User: What surface does the binder cover? The target is a sigma factor-like helix-turn-helix DNA-binding protein from Neglectibacter timonensis, and the binder is a 64-residue minibinder.

Target: MTPKEYLSRYRDLGQSIDAKRAQLQRLREQAVQITQAIRPDRVQSSGDPDRLSGAVARIADAAAEIEQQILQREAVRREIEAAIEKVPDGAQRVLLEYRYLAGYTFEHIAVDMHYSYKQVCRIHGYALEKVKDVLECPIAPVL

Starting binder: SPGEQVIATIDAIIEQLERFIKKVEEDPENAKYYGREASRERIKNSRIIKKLLEEIREEVRANQ

Computed backbone of the complex, before any changes:
Amino acid sequence: MTPKEYLSRYRDLGQSIDAKRAQLQRLREQAVQITQAIRPDRVQSSGDPDRLSGAVARIADAAAEIEQQILQREAVRREIEAAIEKVPDGAQRVLLEYRYLAGYTFEHIAVDMHYSYKQVCRIHGYALEKVKDVLECPIAPVL
Amino acid sequence: SPGEQVIATIDAIIEQLERFIKKVEEDPENAKYYGREASRERIKNSRIIKKLLEEIREEVRANQ
């Protein structure tokens, strides 16, 4: 796993949670359609209260999956924070936090840190090399 | 009735979500632990689910 892939896991889980929320909205739409199909004044409908109970169960299951992903994402955040803390250079640490935990663009980081875009890219490259060293020697801090 | 059974299931889930939201909101360690974003996301997720289930419950009631 590259340092960039390792550091990107927090954002990637956030995107996964967003995708699961989109699935939840589709399940809501399905449940509404099932409910409308079971109206008492309808001529014989394939709408079935057991189908509605199943749709509710799928919504509850999706909710539990999203909850587990949120907890996993928090655990990953703490792993990444611990790895960043082992990077000795303060500017490199702050840049990594902005980029991989706060999700800022390099342009936004440049404004906030008072660097040129080119300096941000260069510091980012050095920061990734230090994270690589941290991942290869997890017991000893990089000094 | 089948509609009443679905409503009872929905009510049980909503009650669990309300207790969960309250527990997370009242936990003083949220801000301290820098789990603020995760706690906000857990509350947000629970509120989204609660709102979805309330909408389904109202549809079921309207059809009874």

Expert: It covers a mostly helical face, where the target's nonpolar Leu24, Ala31, Ala63, Ile66 and Ile70 lie among the charged Arg21, Arg28, Glu67 and Glu74. The binder's third helix runs along this face, while its first helix meets the target's Pro49, Leu52 and Val56. All structures and binding effects here are computed estimates that experiments would have to confirm.

User: Each round mutates the binder and compares it with the current lead, initially the starting design. True or false: p.Ile49Val is predicted to outperform it.

Expert: True, and it becomes the current lead. In the third helix, isoleucine touches the target's Leu24 and Ala63, whereas valine keeps only Ala63. The binder's Glu59 also gains contact with the target's Val32. Perhaps the smaller side chain lets the helix settle more comfortably.

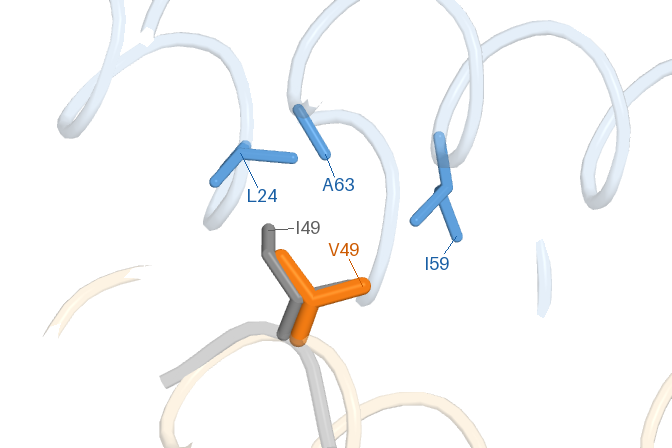
The site of p.Ile49Val, with the old side chain gray, the new one orange, and target residues Leu24, Ile59 and Ala63 blue. These views use one predicted model apiece and draw its polar contacts as dashes; only those that persist from model to model count as bonds in the text.

User: In which direction does p.Val6Ile push predicted binding?

Expert: Nowhere; it stays put. This first-helix valine rests against the target's Leu52. Isoleucine also reaches the target's Pro49, but the added contact brings no clear benefit, so valine stays.

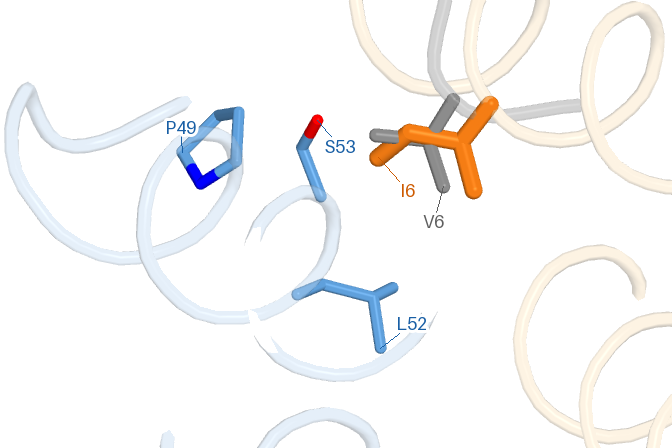
Mutation p.Val6Ile beside target residues Pro49, Leu52 and Ser53.

User: Is the p.Arg42Leu variant a weaker or stronger partner in the predictions?

Expert: Stronger, it appears, and it is carried forward. Arginine, in the third helix, forms a salt bridge with the target's Glu67 and lies against Ile70 and Leu71. Leucine gives up the bridge and Leu71 but stays against Glu67 and Ile70, while the binder's Lys44 gains contact with the target's Arg21. A compact nonpolar group may suit Ile70 and the glutamate's carbon stem better than a long, charged one.

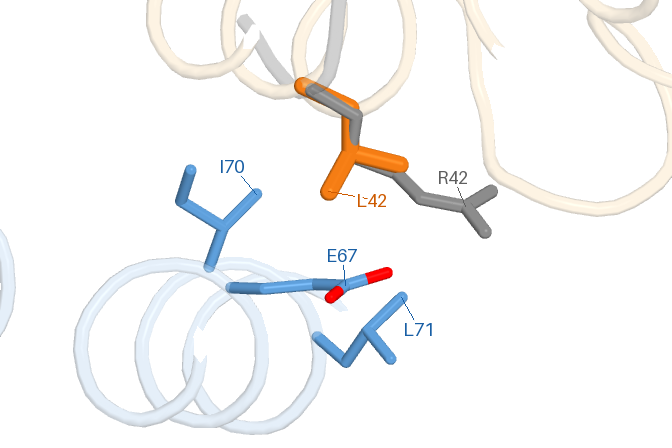
Mutation p.Arg42Leu with target residues Glu67, Ile70 and Leu71.

User: Which direction does computed binding move with p.Val6Ile on this new lead?

Expert: Nowhere; it stays flat. Both side chains touch just the target's Leu52, so the extra carbon finds no new partner. The current lead keeps valine.

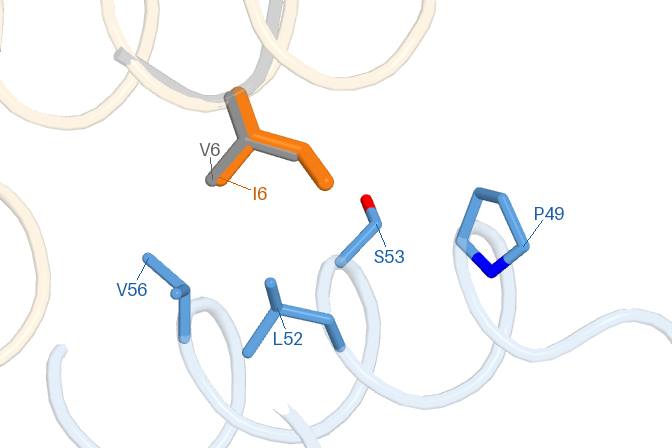
Mutation p.Val6Ile near target residues Pro49, Leu52, Ser53 and Val56.

User: True or false: p.Phe20Leu with p.Asn63Arg would beat the current lead in predicted binding.

Expert: False, the two would tie, so neither mutation is kept. Binder position 20, in the first helix, only grazes the target's Glu67 either way. Near the third helix's end, Asn63 hydrogen-bonds to the backbone of the target's Thr35. Arginine preserves that bond, adds one to the Ile38 backbone and leans on Gln36. The binder's Val6 gains the target's Ser53, but its Asn45 loses a hydrogen bond to the target's Ala63 backbone, possibly offsetting the gains.

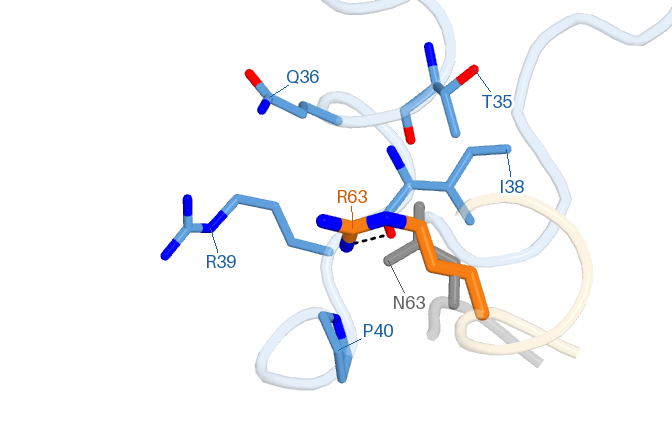
Mutation p.Asn63Arg with target residues Thr35, Gln36 and Ile38.

User: Which way do p.Leu52Glu and p.Asn63Gln together push predicted binding?

Expert: Sharply downward, and both are dropped. The binder's Leu52, in the third helix, lies against the target's Leu24 and Arg28. Glutamate forms a salt bridge with Arg28 but abandons Leu24. Gln63 loses the bond to the target's Thr35 backbone, and the binder's Lys44 draws away from the target's Arg21. Losing nonpolar cover and a hydrogen bond could both hurt, but their shares cannot be separated.

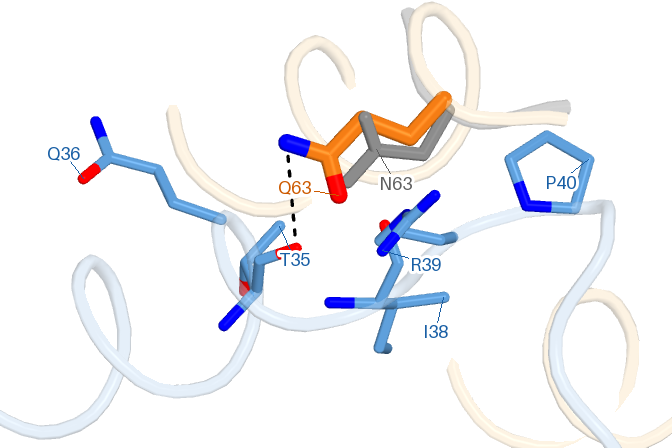
Mutation p.Asn63Gln near target residues Thr35, Ile38 and Pro40.

User: Do p.Tyr33Trp and p.Asn63Phe make a weaker or stronger predicted partner?

Expert: Weaker, it appears, so the current lead stands. Binder position 33, in the second helix, hydrogen-bonds to the target's Arg78 through its backbone with either ring. Phe63 rests on the target's Arg39 and Pro40, but its side chain cannot hydrogen-bond to Thr35. That loss is a plausible cause, though tryptophan may contribute, and the binder's Lys44 also loses its packing against the target's Arg21.

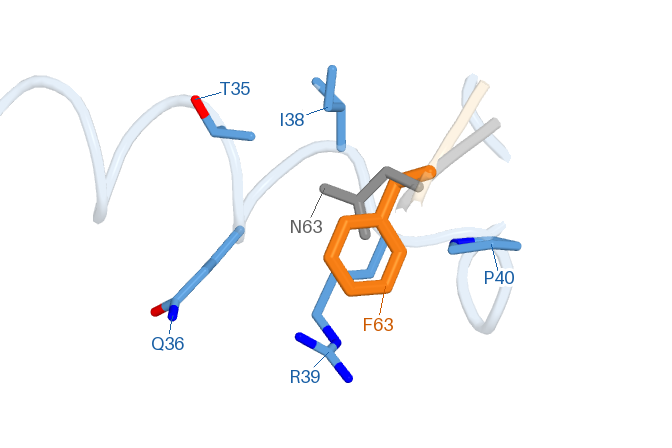
Mutation p.Asn63Phe with target residues Thr35, Arg39 and Pro40.

User: Where does computed binding move with p.Val6Ile plus p.Leu52Ile?

Expert: Upward, and both enter the current lead. The binder's Ile6 touches the target's Leu52, as valine does. The binder's Ile52 keeps the target's Leu24 and Arg28 and adds Ile59, while its Glu55 gains the target's Val32. Since p.Val6Ile alone ties on the same background, the gain probably comes from Ile52, whose branching may fit this nonpolar patch better.

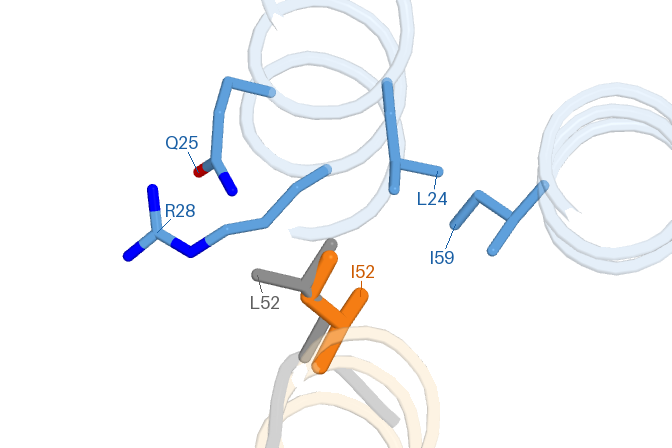
Mutation p.Leu52Ile among target residues Leu24, Arg28 and Ile59.

User: True or false: p.Ile48Leu with p.Val60Ile is expected to outperform the current lead.

Expert: False, they would finish level, and the pair is set aside. Both third-helix positions start with only glancing contact. Leu48 now sits against the target's Leu24, and Ile60 against the target's Thr35 and Leu52. These may be rim contacts, too exposed to add much.

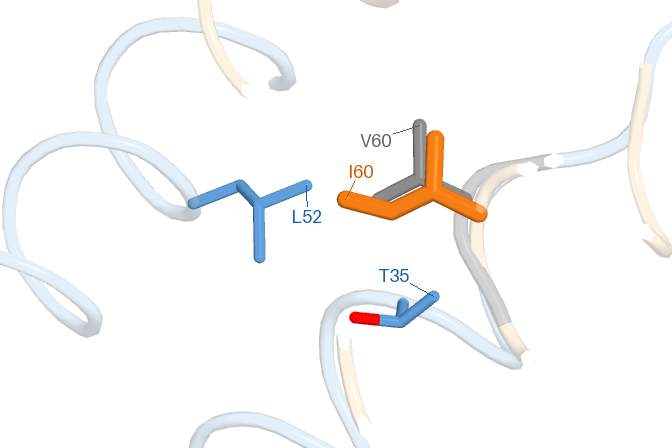
Mutation p.Val60Ile beside target residues Thr35 and Leu52.

User: In which direction does p.Ile48Glu push modelled binding?

Expert: Neither way, so isoleucine stays. It merely brushes the target's Leu24 and Gln25, whereas glutamate hydrogen-bonds to Gln25. Water competes for exposed polar groups, which may explain the lack of gain.

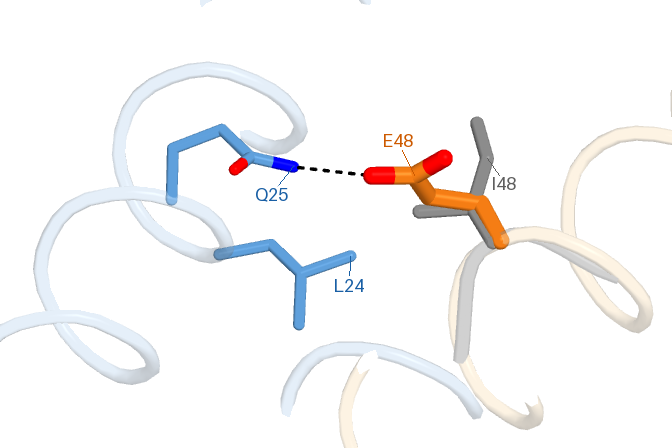
Mutation p.Ile48Glu with target residues Leu24 and Gln25.

User: Is the variant with p.Ile52Thr and p.Asn63Gly predicted to be weaker or stronger?

Expert: Far weaker, and it is discarded. Thr52 hydrogen-bonds to the target's Arg28 but loses Leu24 and Ile59. Gly63 has no lasting contact, giving up the bond to the target's Thr35, and the binder's Glu55 leaves the target's Val32. As with the glutamate and glutamine pair, both sites lose something, so neither can be blamed alone.

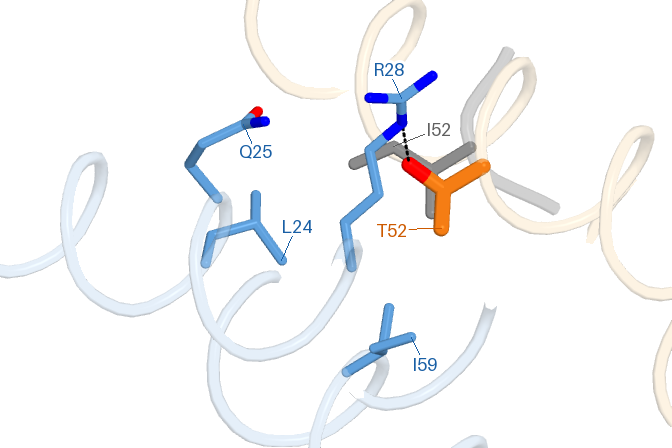
Mutation p.Ile52Thr among target residues Leu24, Arg28 and Ile59.

User: Which direction does predicted binding take with p.Ala38Leu and p.Ile52Leu?

Expert: Steeply downward, so neither is kept. Back as leucine, binder position 52 loses the target's Ile59. In the third helix, Ala38 touches the target's Glu74, and leucine also reaches Ile70. Nearby contacts rearrange: the binder's Glu41 loses the target's Ile70, Leu42 loses Glu67, and Asn45 trades its bond to the Ala63 backbone for contact with Ile70. Bulk at position 38 may displace the helix, compounding the reversion, but it is not tested alone.

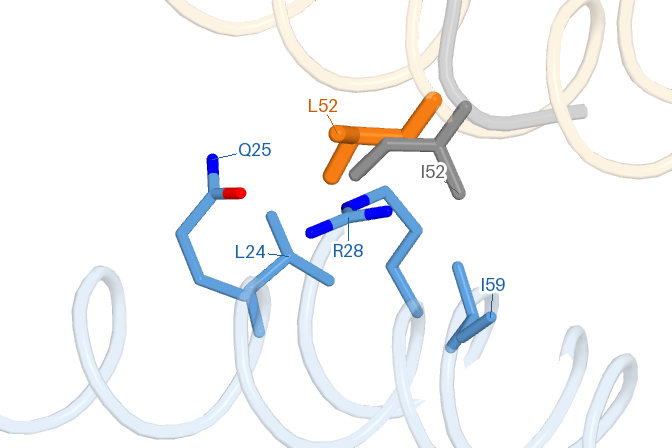
Mutation p.Ile52Leu with target residues Leu24, Arg28 and Ile59.

User: True or false: p.Asn45Leu would improve on the current lead's computed binding.

Expert: False, it would be a draw, and asparagine stays. This third-helix residue bonds to the target's Ala63 backbone and touches Ile66. Leucine keeps Ile66 and swaps the bond for contact with Glu67, apparently an even trade.

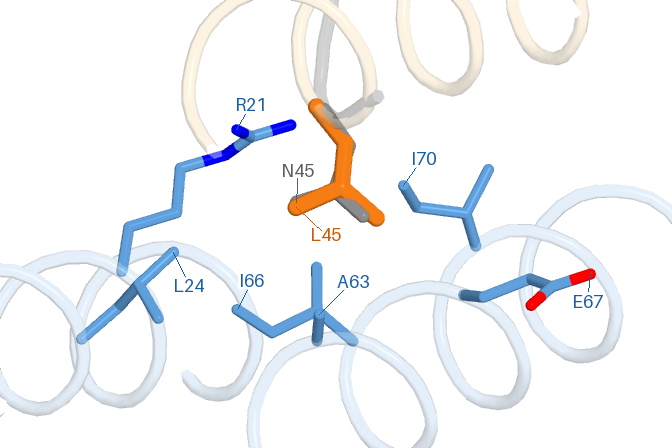
Mutation p.Asn45Leu near target residues Ala63, Ile66 and Glu67.

User: Which way does p.Asn63Arg alone push predicted binding?

Expert: Nowhere much, leaving the current lead unchanged. Arginine bonds to the backbone of the target's Gln36 instead of Thr35, and comes near the like-charged Arg39. A bond to either backbone site may serve about equally.

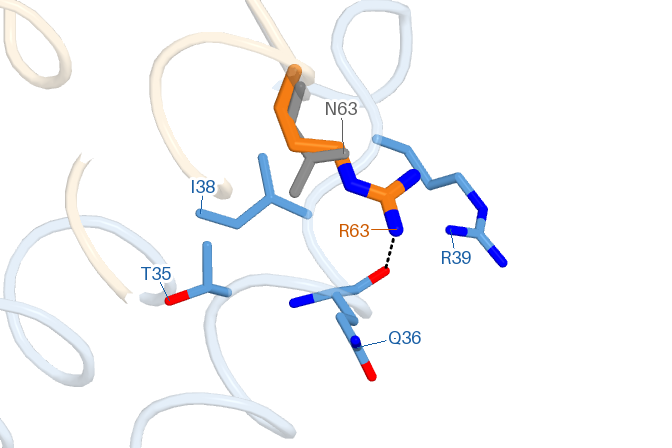
Mutation p.Asn63Arg with target residues Thr35, Gln36 and Arg39.

User: Is p.Ile48Lys expected to give a weaker or stronger partner?

Expert: Apparently neither, so it is not adopted. Lysine only skims the target's Gln25, losing isoleucine's light touch on Leu24. Elsewhere, the binder's Lys32 backbone bonds to the target's Arg78, and its Lys44 moves away from the target's Arg21. Position 48 seems largely indifferent to charge.

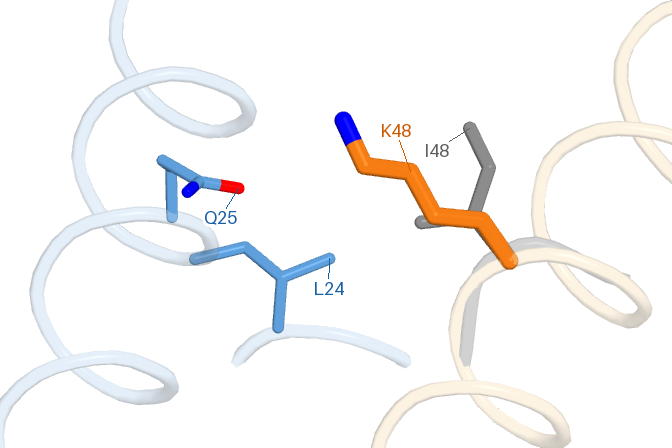
Mutation p.Ile48Lys beside target residues Leu24 and Gln25.

User: Where does modelled binding move with p.Tyr34Gly?

Expert: It stays flat, and tyrosine remains. The second-helix ring lies against the target's Leu71. Glycine loses that contact, but its backbone takes over the bond to the target's Arg78 from the binder's Tyr33. The ring seems dispensable.

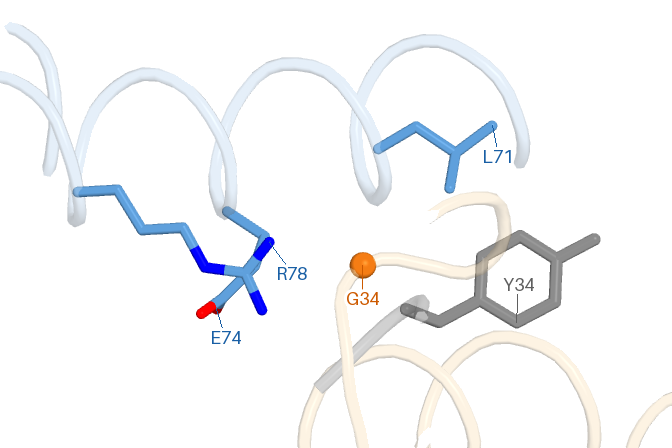
Mutation p.Tyr34Gly with target residues Leu71, Glu74 and Arg78.

User: True or false: p.Glu59Asp is predicted to outperform the current lead.

Expert: False, they would tie, so glutamate stays. Both acids sit against the target's Thr35 from the third helix. The shorter aspartate adds a hydrogen bond to it, but the binder's Glu55 loses the target's Val32, perhaps cancelling the benefit.

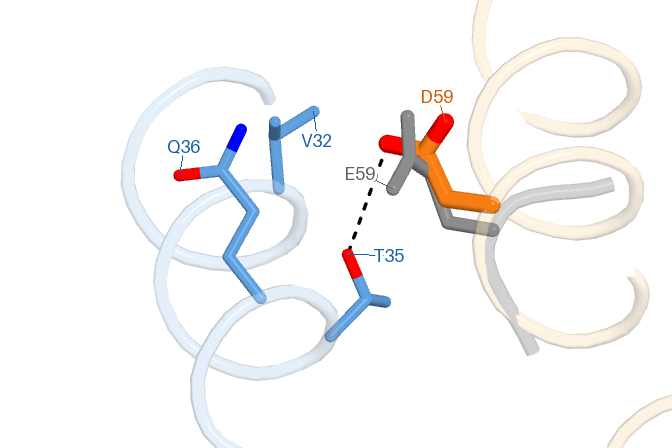
Mutation p.Glu59Asp near target residues Val32, Thr35 and Gln36.

User: In which direction does p.Ala62Lys push computed binding?

Expert: It stays put, and alanine is retained. Neither residue makes lasting contact with the target from this spot late in the third helix, so the charge presumably faces water.

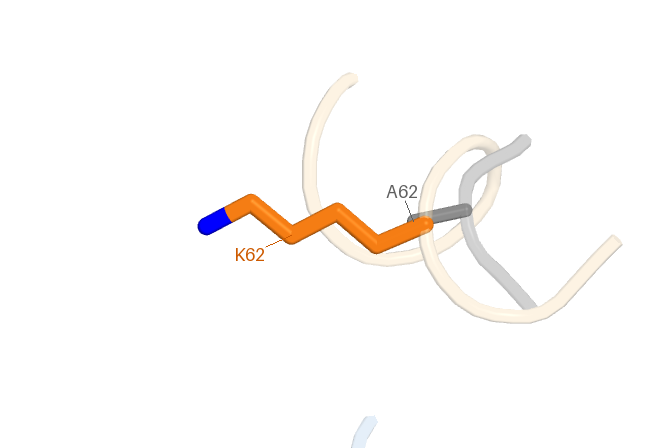
Mutation p.Ala62Lys, with no target residue close enough to be drawn.

User: Is the p.Leu42Gly variant a weaker or stronger predicted partner?

Expert: Weaker, it appears, so leucine stays. Glycine hardly reaches the target's Glu67 and Ile70, which leucine covers, and it can also destabilize a helix. This suggests that leucine's advantage over arginine involves its own nonpolar bulk, beyond simply removing a charge.

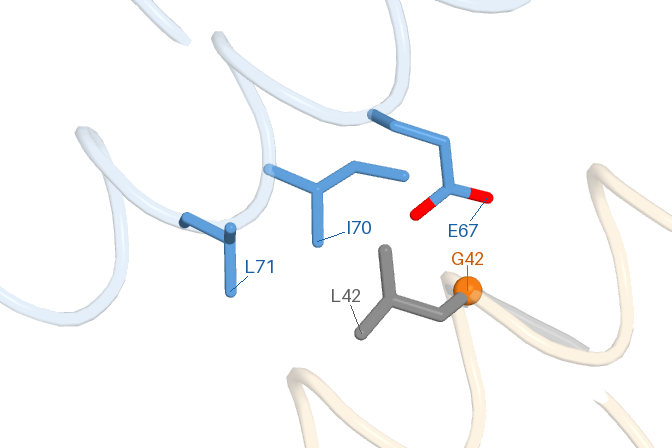
Mutation p.Leu42Gly with target residues Glu67, Ile70 and Leu71.

User: Which design comes out best overall?

Expert: The one carrying p.Val6Ile, p.Arg42Leu, p.Ile49Val and p.Leu52Ile. It is predicted to bind far better than the start, with a confidently modelled interface.

Final binder: SPGEQIIATIDAIIEQLERFIKKVEEDPENAKYYGREASRELIKNSRIVKKILEEIREEVRANQ

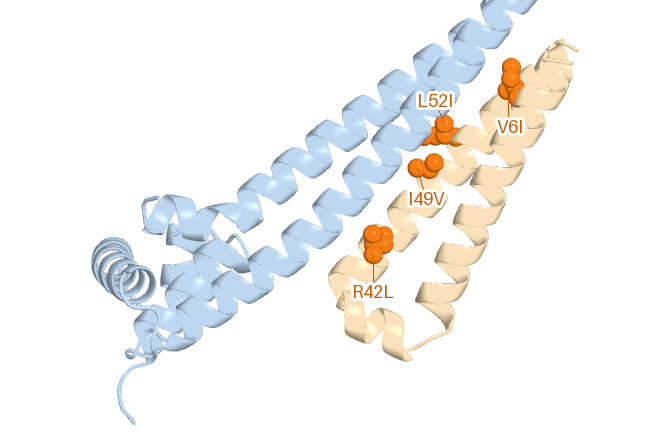
The final complex, target pale blue and binder pale orange, with side chains that differ from the start as orange spheres.

User: What does this target want from a binder?

Expert: The predictions favor well-fitted nonpolar side chains along the binder's third helix: leucine at 42 against the target's Glu67 and Ile70, the smaller valine at 49 against Ala63, and isoleucine at 52 against Leu24, Arg28 and Ile59. They also appear to favor a side chain at binder position 63 that bonds to the target's backbone around Thr35, as asparagine and arginine do, though every loss of that bonding accompanies another mutation.

The binder's Pro2, Ile6 and Ile10 cover the target's Pro49, Leu52 and Val56, while its Glu41 and Glu55 form salt bridges with the target's Arg21 and Arg28. Of these binder positions, only 6 is varied, and valine does about as well there. Binder positions 34, 45, 48, 59 and 62 tolerate the replacements tried.

The predictions argue against glycine at binder position 42 and, less certainly because they come from paired mutations, against polar residues at 52, bulk at 38, and glutamine, phenylalanine or glycine at 63. An added hydrogen bond or salt bridge is not enough to expect tighter binding here; nonpolar fit appears to matter more.